Substitutions in a nanobody against the ATXR7 SET domain

The target was the SET domain of the Arabidopsis thaliana histone-lysine N-methyltransferase ATXR7: KHLRFQQSKIHDWGLVALEPIEAEDFVIEYVGELIRSSISEIRERQYEKMGIGSSYLFRLDDGYVLDATKRGGIARFINHSCEPNCYTKIISVEGKKKIFIYAKRHIDAGEEISYNYK

The starting binder was this nanobody, numbered sequentially rather than by an antibody scheme: EVQLVESGGGLVQPGGSLRLSCAASGFTFSYSAMSWVRQAPGKGLEWVATILNDGSYIDYVDSVKGRFTISRDNAKKSLYLQMNSLRAEDTAVYYCAKLSGGGMKFDSRGQGTLVTVSS

Here is the predicted structure of the unmutated complex.
């Protein structure tokens, strides 16, 4: 699906849909590097020292984390909402976990996309 | 502390070109996605373009596609905007912005550089 940056009603800036997205349609993959939790703790401290200002660390189950800081796409800029129009789905592909974002309901063109970070 | 200094603005005729620069310091530039945003007189902020830290994703607002080119030099900690075929509606103060957080935050920007497109 085609997304772009725009000024957000939720936070400073976010991603908006450029075309309608139907409920349960695939929106975008949350791309990142799959790492162990112990490595993520080290990286989080490094990122703070580097002045990145935030971490793009998405916790998975069983001691894994997806790190989108160095190798990631624009999905990392999707804002949080407690009443989101998207949700995340974790799927194993060739033995590696990946995070996919799907529409929870119909999303109009121009509507900002969001998911619950919890 | 994060510092961003924009330069390269000026007065230019319609159809002309300008190259904007942004010098960055106080953070690891090569791990930060960067944007150009602009504010026309009496208007709110408008997103112009974004480039990811490694250049693997670039996108523009529709009104500038094909005319503007965003680029970066991570070794020089610099962000650029090549603006060609300038139009009166491109008149604005241009800011470079560091993206941070789960959403994009604009509170890390410079003082801006004024671009005026007029006959």
């Amino acid at each position: 699906k085609h997304l772009r940056f725009q000024q957000s009603k939720i936070h400073d800036w976010g991603l908006v849909a450029l075309e309608p997205i139907e409920a349960e349609d695939f929106v975008i993959e949350y791309v990142g590097e799959l790492i162990r939790s112990s490595i993520s703790e080290i990286r989080e401290r490094q990122y703070e020292k580097m002045g990145i200002g935030s971490s793009y660390l998405f916790r998975l189950d069983d001691g894994y984390v997806l790190d989108a800081t160095k190798r990631g796409g624009i999905a990392r800029f999707i804002n949080h909402s407690c009443e989101p129009n998207c949700y995340t789905k974790i799927i194993s592909v060739e033995g590696k976990k990946k995070i996919f974002i799907y529409a929870k309901r119909h999303i109009d063109a121009g509507e900002e996309i969001s998911y619950n970070y919890k | 502390e994060v510092q961003l200094v924009e330069s390269g603005g000026g007065l230019v005729q319609p159809g002309g070109s300008l190259r904007l620069s942004c010098a960055a310091s106080g953070f690891t530039f090569s791990y930060s996605a960067m944007s150009w945003v602009r504010q026309a007189p009496g208007k709110g902020l408008e997103w112009v373009a974004t480039i990811l830290n490694d250049g693997s994703y670039i996108d523009y607002v529709d009104s500038v596609k094909g005319r503007f080119t965003i680029s970066r030099d991570n070794a020089k900690k610099s962000l650029y905007l090549q603006m060609n075929s300038l139009r009166a509606e491109d008149t604005a103060v241009y800011y470079c912005a560091k993206l941070s957080g789960g959403g994009m935050k604009f509170d890390s920007r410079g003082q801006g550089t004024l671009v005026t497109v007029s006959s």

All structures and binding outcomes here were computed, and none was tested by experiment.

The first variant was Y31E/L52I. Binder Tyr31, in CDR1, lay against target Tyr47, Met50, Ile52 and Lys70, and binder Leu52, in CDR2, against target Gly73, Ile74 and Phe77. With both substitutions, predicted binding fell far below that of the starting design. No reliable pose emerged, so the cause stayed unclear, although a charge may suit the largely nonpolar surroundings of Tyr31 poorly.

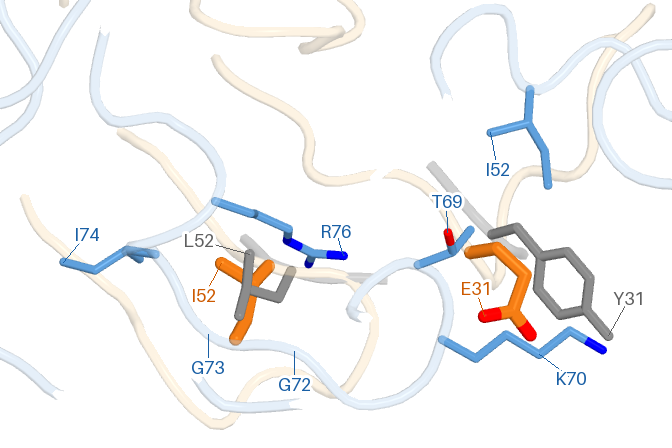
Y31E/L52I near target Ile52, Lys70, Gly73 and Ile74, with old side chains gray, new ones orange and target residues blue. Only one of the repeated predictions is pictured each time, with dashes for its possible hydrogen bonds; the text goes by what most predictions agree on, which may be fewer bonds.

N53E/G101P replaced binder Asn53, hydrogen-bonded to target Arg76 and the Lys70 backbone, and CDR3 Gly101, whose backbone bonded to target Tyr56. Introducing the pair improved predicted binding, and this became the current lead. Glu53 formed a salt bridge with Arg76, Pro101 rested on target Ser55 and Tyr56, and binder Asp59 gained a salt bridge to target Arg4. Charge pairing, a stiffer loop or both could have been responsible.

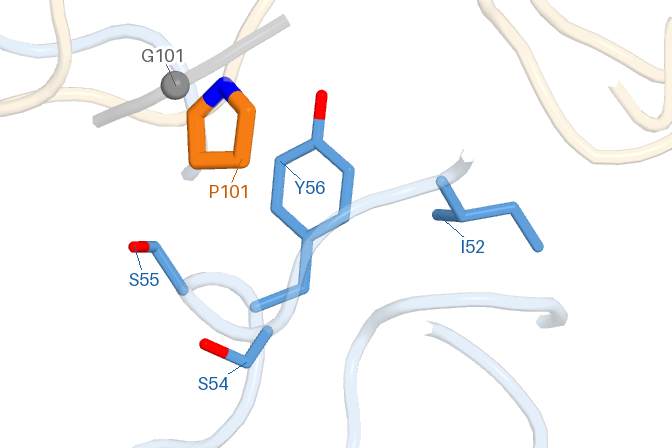
G101P beside target Ser55 and Tyr56.

In T28I/F106R, the outgoing residues were CDR1 Thr28, which touched target Met50, and CDR3 Phe106, which lay on target Trp13. The combination appeared beneficial to modelled binding and was carried forward. Ile28 reached target Ile52 as well as Met50, while Arg106 traded the aromatic contact for a backbone hydrogen bond to target Asp12. Broader hydrophobic cover at position 28 may have helped, but neither substitution was tested alone.

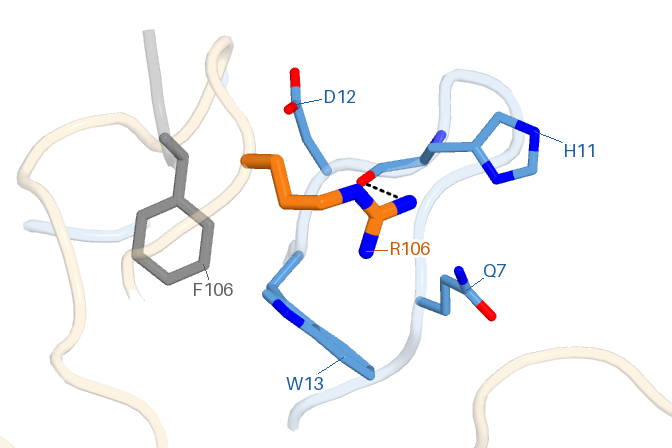
F106R near target His11, Asp12 and Trp13.

The binder was next altered by L52K/L99E/G103H. Its Leu52 had covered target Gly73 and Ile74, while in CDR3 Leu99 met target Phe5 and Phe77 and the Gly103 backbone bonded to target Asn79. Its predicted grip loosened greatly, and it could not be placed with confidence. Putting charges against hydrophobic surfaces was a likely cause.

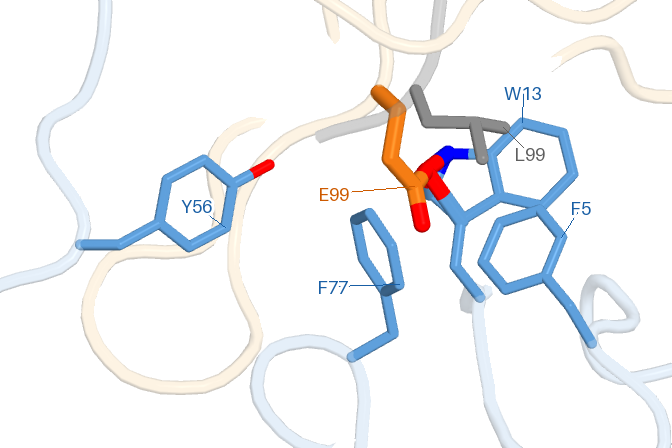
L99E among target Phe5, Trp13, Tyr56 and Phe77.

D59T/R106G changed CDR2 Asp59, which in the current lead only grazed target Leu3, and binder Arg106, with its backbone bond to target Asp12. Once these were made, binding was expected to decrease. Thr59 had no lasting contact and Gly106 just brushed Asp12, suggesting a cost from the lost bond, a looser loop or less negative charge near target Arg4.

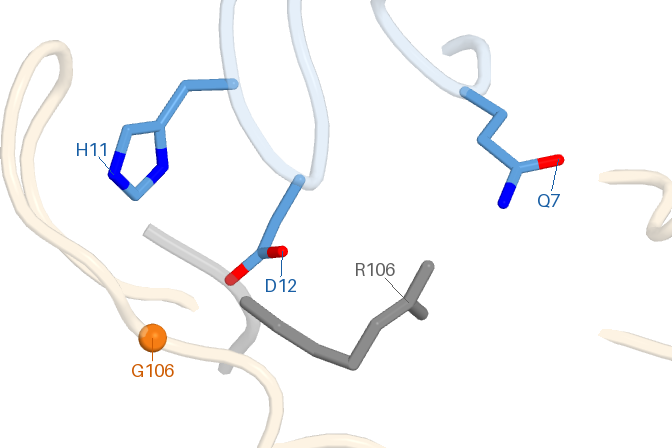
R106G near target Gln7, His11 and Asp12.

Y57V/D107P replaced CDR2 Tyr57, lying on target Phe5 and Ile74, and CDR3 Asp107, lying on target Trp13. The result was a steep decline in predicted binding. Pro107 still met Trp13, but Val57 lost contact, and binder Leu52 left target Gly73 and Ile74 as binder Ile58 moved onto Ile74. The tyrosine may have supported the neighbouring CDR2 packing, though proline could also have strained CDR3.

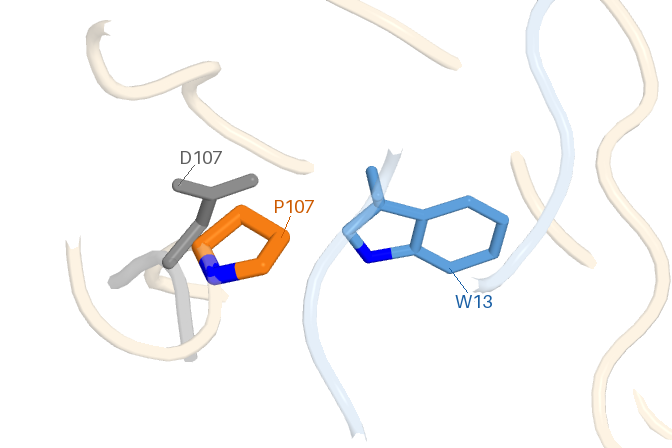
D107P beside target Trp13.

G102P/M104G/R106F lay wholly within CDR3. Gly102 had shared a backbone hydrogen bond with target Arg76, Met104 by now had no stable partner, and the Arg106 backbone bonded to target Asp12. The set appeared strongly beneficial to predicted binding and became the current lead.

Pro102 settled against target Ser55 and Tyr117, and the restored Phe106 against target Phe5 and Trp13. The Gly104 backbone bonded to the backbones of target Trp13 and Phe77, and to Asn79. Binder Pro101 exchanged its packing on Ser55 for a backbone hydrogen bond and gained contact with target Arg76 and Phe77. Plausibly, proline set the loop's shape, glycine let its main chain approach closely and phenylalanine covered the aromatic patch, but their shares could not be separated.

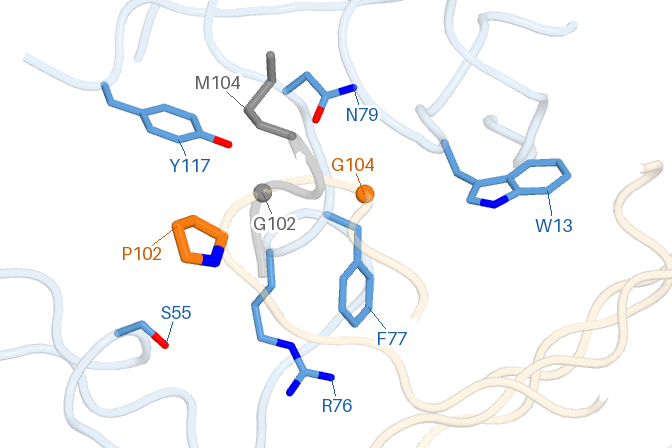
M104G/G102P near target Trp13, Ser55, Phe77, Asn79 and Tyr117, with the old binder laid onto the new pose.

L99A/G104L/K105R then altered the binder at Leu99, against target Phe5 and Phe77, at the newly bonded Gly104, and at Lys105, which skimmed target His11 and Asp12. The modelled grip became much weaker. Ala99 scarcely reached the target, while Arg105 rested on His11. Leu104 contacted target Phe5, Trp13 and Phe77 but kept only the backbone bond to Trp13. The added hydrophobic contact apparently could not replace the lost bonds and Leu99 packing.

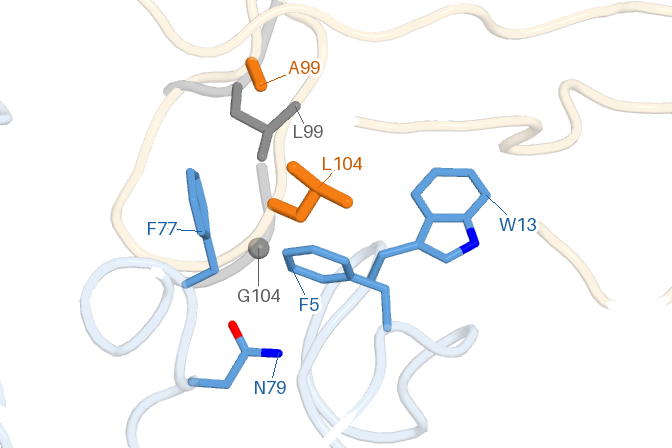
G104L/L99A near target Phe5, Trp13, Phe77 and Asn79.

Y57G/G103V replaced binder Tyr57, then on target Ile74, and binder Gly103, whose main chain bonded to target Tyr117 and the Arg76 backbone. With this variant, binding was expected to drop sharply. Gly57 made no steady contact, Val103 touched target His11 in place of those bonds, and binder Pro101 lost its bond to target Ser55. A branched side chain at 103 probably disturbed the loop, on top of the loss of the tyrosine.

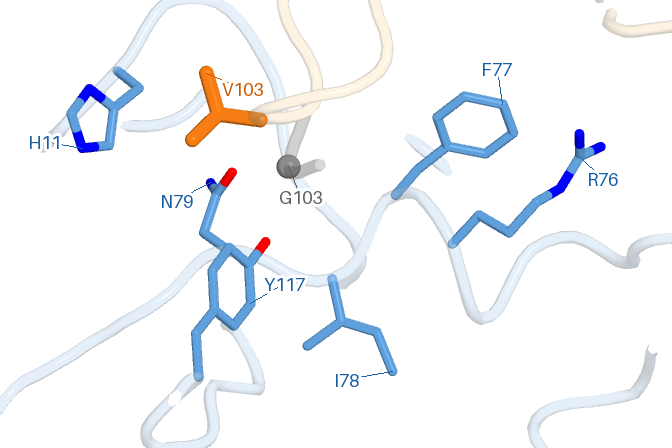
G103V near target His11, Arg76, Asn79 and Tyr117.

Before Y31E/P102Q, binder Tyr31 lay on target Met50, Ile52 and Lys70, also hydrogen-bonding to the lysine, and binder Pro102 lay on target Ser55 and Tyr117. Introducing the pair brought a large decline in computed binding. Glu31 made only a backbone bond to target Tyr56, and binder Ile28 lost Met50. Gln102 bonded to target Tyr30 and Tyr115 and touched Phe58 and Tyr117, which seemingly did not offset the lost CDR1 packing or loop rigidity.

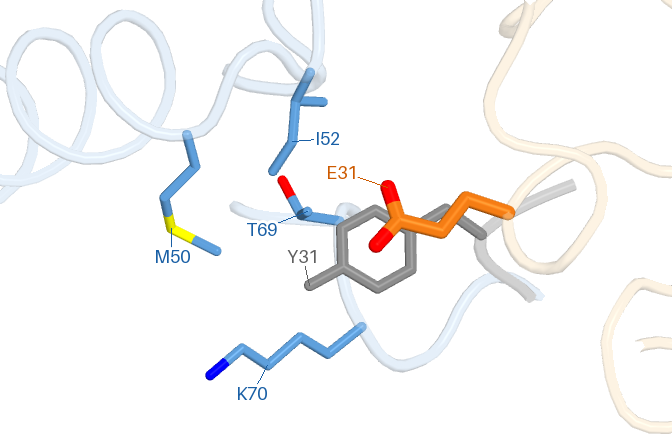
Y31E beside target Met50, Ile52 and Lys70.

Y57Q/G103F returned to binder Tyr57, on target Ile74, and binder Gly103, bonded to target Arg76 and Tyr117. It appeared highly detrimental to predicted binding. Gln57 retained Ile74, but Phe103 lost the backbone bonds and merely grazed target Trp13, Asn79 and His80. Binder Pro101 again lost its bond to target Ser55, suggesting that this loop conformation had little room for bulk at 103.

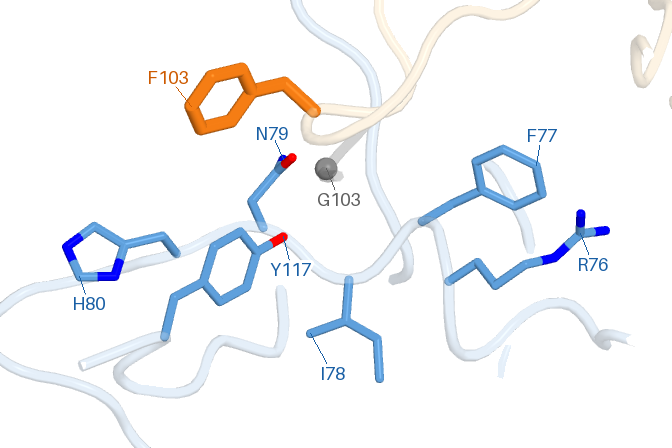
G103F near target Arg76, Asn79, His80 and Tyr117.

E53N/L99A/D107E changed binder Glu53, salt-bridged to target Arg76, binder Leu99, on target Phe5 and Phe77, and binder Asp107, which now had no steady contact. The predicted hold slackened considerably. Asn53 hydrogen-bonded to target Arg76 and the Lys70 backbone, Ala99 only brushed target Tyr56, and Glu107 remained unengaged. Losing the charge pair and the leucine's packing were the likeliest costs.

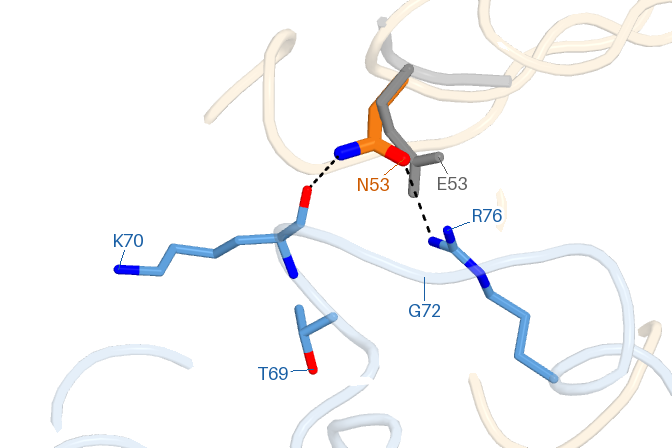
E53N near target Lys70, Gly72 and Arg76.

A33L/D59E/K105A involved CDR1 Ala33, against target Phe77, binder Asp59, salt-bridged to target Arg4, and binder Lys105, at the edge of target His11 and Asp12. Binding was expected to fall well below that of the current lead. Leu33 reached target Phe5 as well as Phe77, but binder Phe106 lost Phe5. Glu59 touched Arg4 without the salt bridge, and Ala105 skimmed Asp12. Crowding at the aromatic patch or poorer charge geometry could explain the loss.

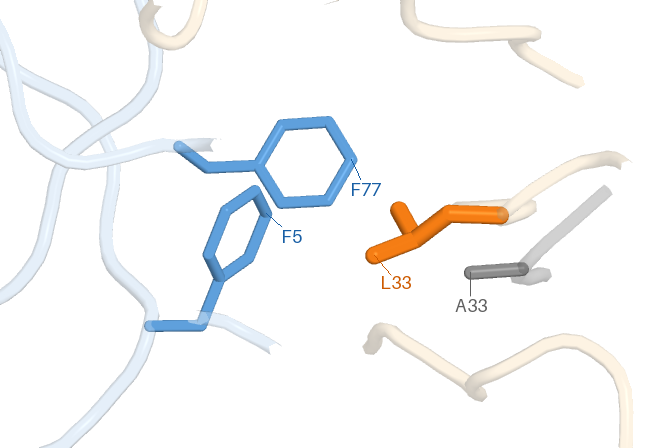
A33L beside target Phe5 and Phe77.

E53N/P101G/P102G restored starting residues in place of binder Glu53, paired with target Arg76, and the CDR3 prolines, which together contacted target Ser55, Tyr56, Arg76, Phe77 and Tyr117. This gave a large decline in predicted binding. Asn53 resumed its original hydrogen bonds, and the new glycines bonded through their backbones to target Ser54, Tyr56 and Tyr117. However, binder Gly103 and Gly104 lost their bonds to Arg76 and Phe77, respectively, consistent with the prolines having held their neighbours in position.

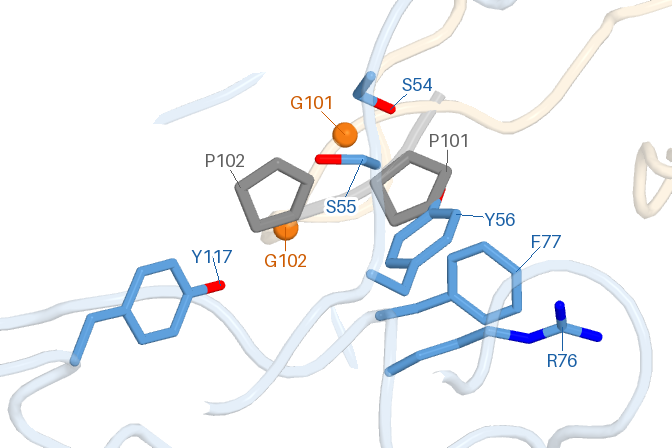
P101G/P102G near target Ser55, Tyr56, Arg76 and Tyr117.

Y31W/T50R/G104M enlarged binder Tyr31, on target Met50, Ile52 and Lys70, CDR2 Thr50, on target Phe5, and binder Gly104, bonded to target Trp13, Phe77 and Asn79. The set appeared severely detrimental to modelled binding. No dependable pose was found, so contacts could not explain the result, although excess bulk or a charge beside Phe5 was plausible.

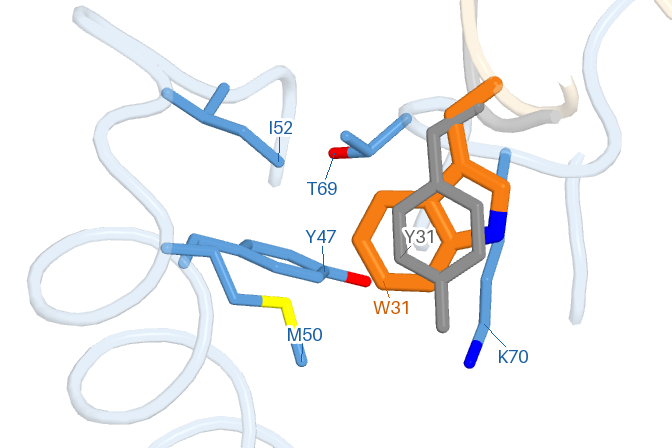
Y31W among target Tyr47, Met50, Ile52 and Lys70.

L99H/K105R altered binder Leu99, on target Phe5 and Phe77, and binder Lys105, lightly touching target His11 and Asp12. The computed grip loosened markedly. His99 kept both phenylalanine contacts and Arg105 grazed Asp12, but binder Phe106 lost Phe5 and binder Pro101 its bond to target Ser55. A flat, polar ring perhaps fitted this hydrophobic site less well than leucine.

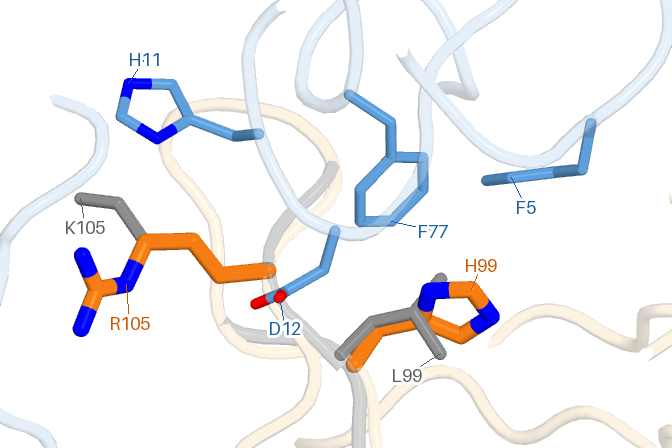
L99H/K105R near target Phe5, His11, Asp12 and Phe77.

E53Q/L99W neutralised binder Glu53, the partner of target Arg76, and enlarged binder Leu99 beside target Phe5 and Phe77. With both in place, binding was expected to decrease greatly. Gln53 hydrogen-bonded to target Arg76 and the Lys70 and Gly72 backbones. Trp99 added target Trp13 to its contacts, while binder Phe106 lost Phe5. Neutral hydrogen bonds may have been a poor exchange for the salt bridge, and the indole may have crowded Phe106.

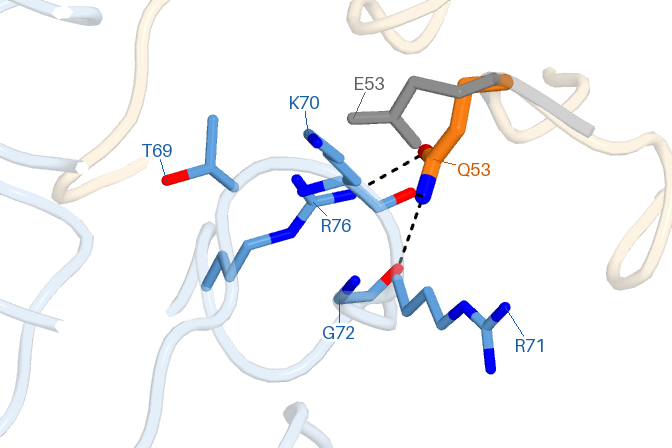
E53Q near target Lys70, Gly72 and Arg76.

The best design overall, predicted to bind far better than the start and with a confidently modelled interface, carried T28I/N53E/G101P/G102P/M104G: EVQLVESGGGLVQPGGSLRLSCAASGFIFSYSAMSWVRQAPGKGLEWVATILEDGSYIDYVDSVKGRFTISRDNAKKSLYLQMNSLRAEDTAVYYCAKLSPPGGKFDSRGQGTLVTVSS

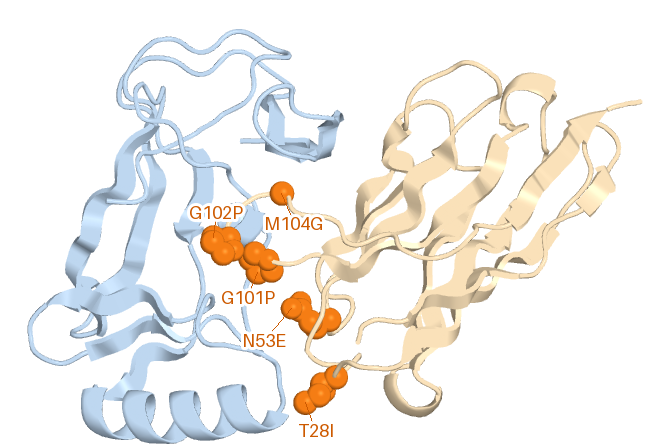
The final complex, with the target pale blue, the binder pale orange and side chains that differ from the start as orange spheres.

The predictions favored a binder that covered target Phe5, Trp13 and Phe77 with closely fitting, uncharged side chains: Leu99 and Phe106, the small Ala33 and Thr50, and framework Val37, Leu45 and Trp47. Alongside, they favored hydrophobic binder Ile28 and aromatic Tyr31 on target Met50 and Ile52, and binder Leu52 and Tyr57 on target Ile74. Acidic binder residues suited the target's arginines, with Glu53 at Arg76 and Asp59 and Asp62 at Arg4. In CDR3, the preferred arrangement was proline at 101 and 102, then glycine at 103 and 104, bonding through the main chain.

Because substitutions always came in groups, individual preferences remained inferences. On that footing, the predictions argued against charges on the hydrophobic patches, smaller, larger or more polar residues at binder position 99, shortening Tyr57, neutralising Glu53, removing the prolines and adding bulk at 103 or 104.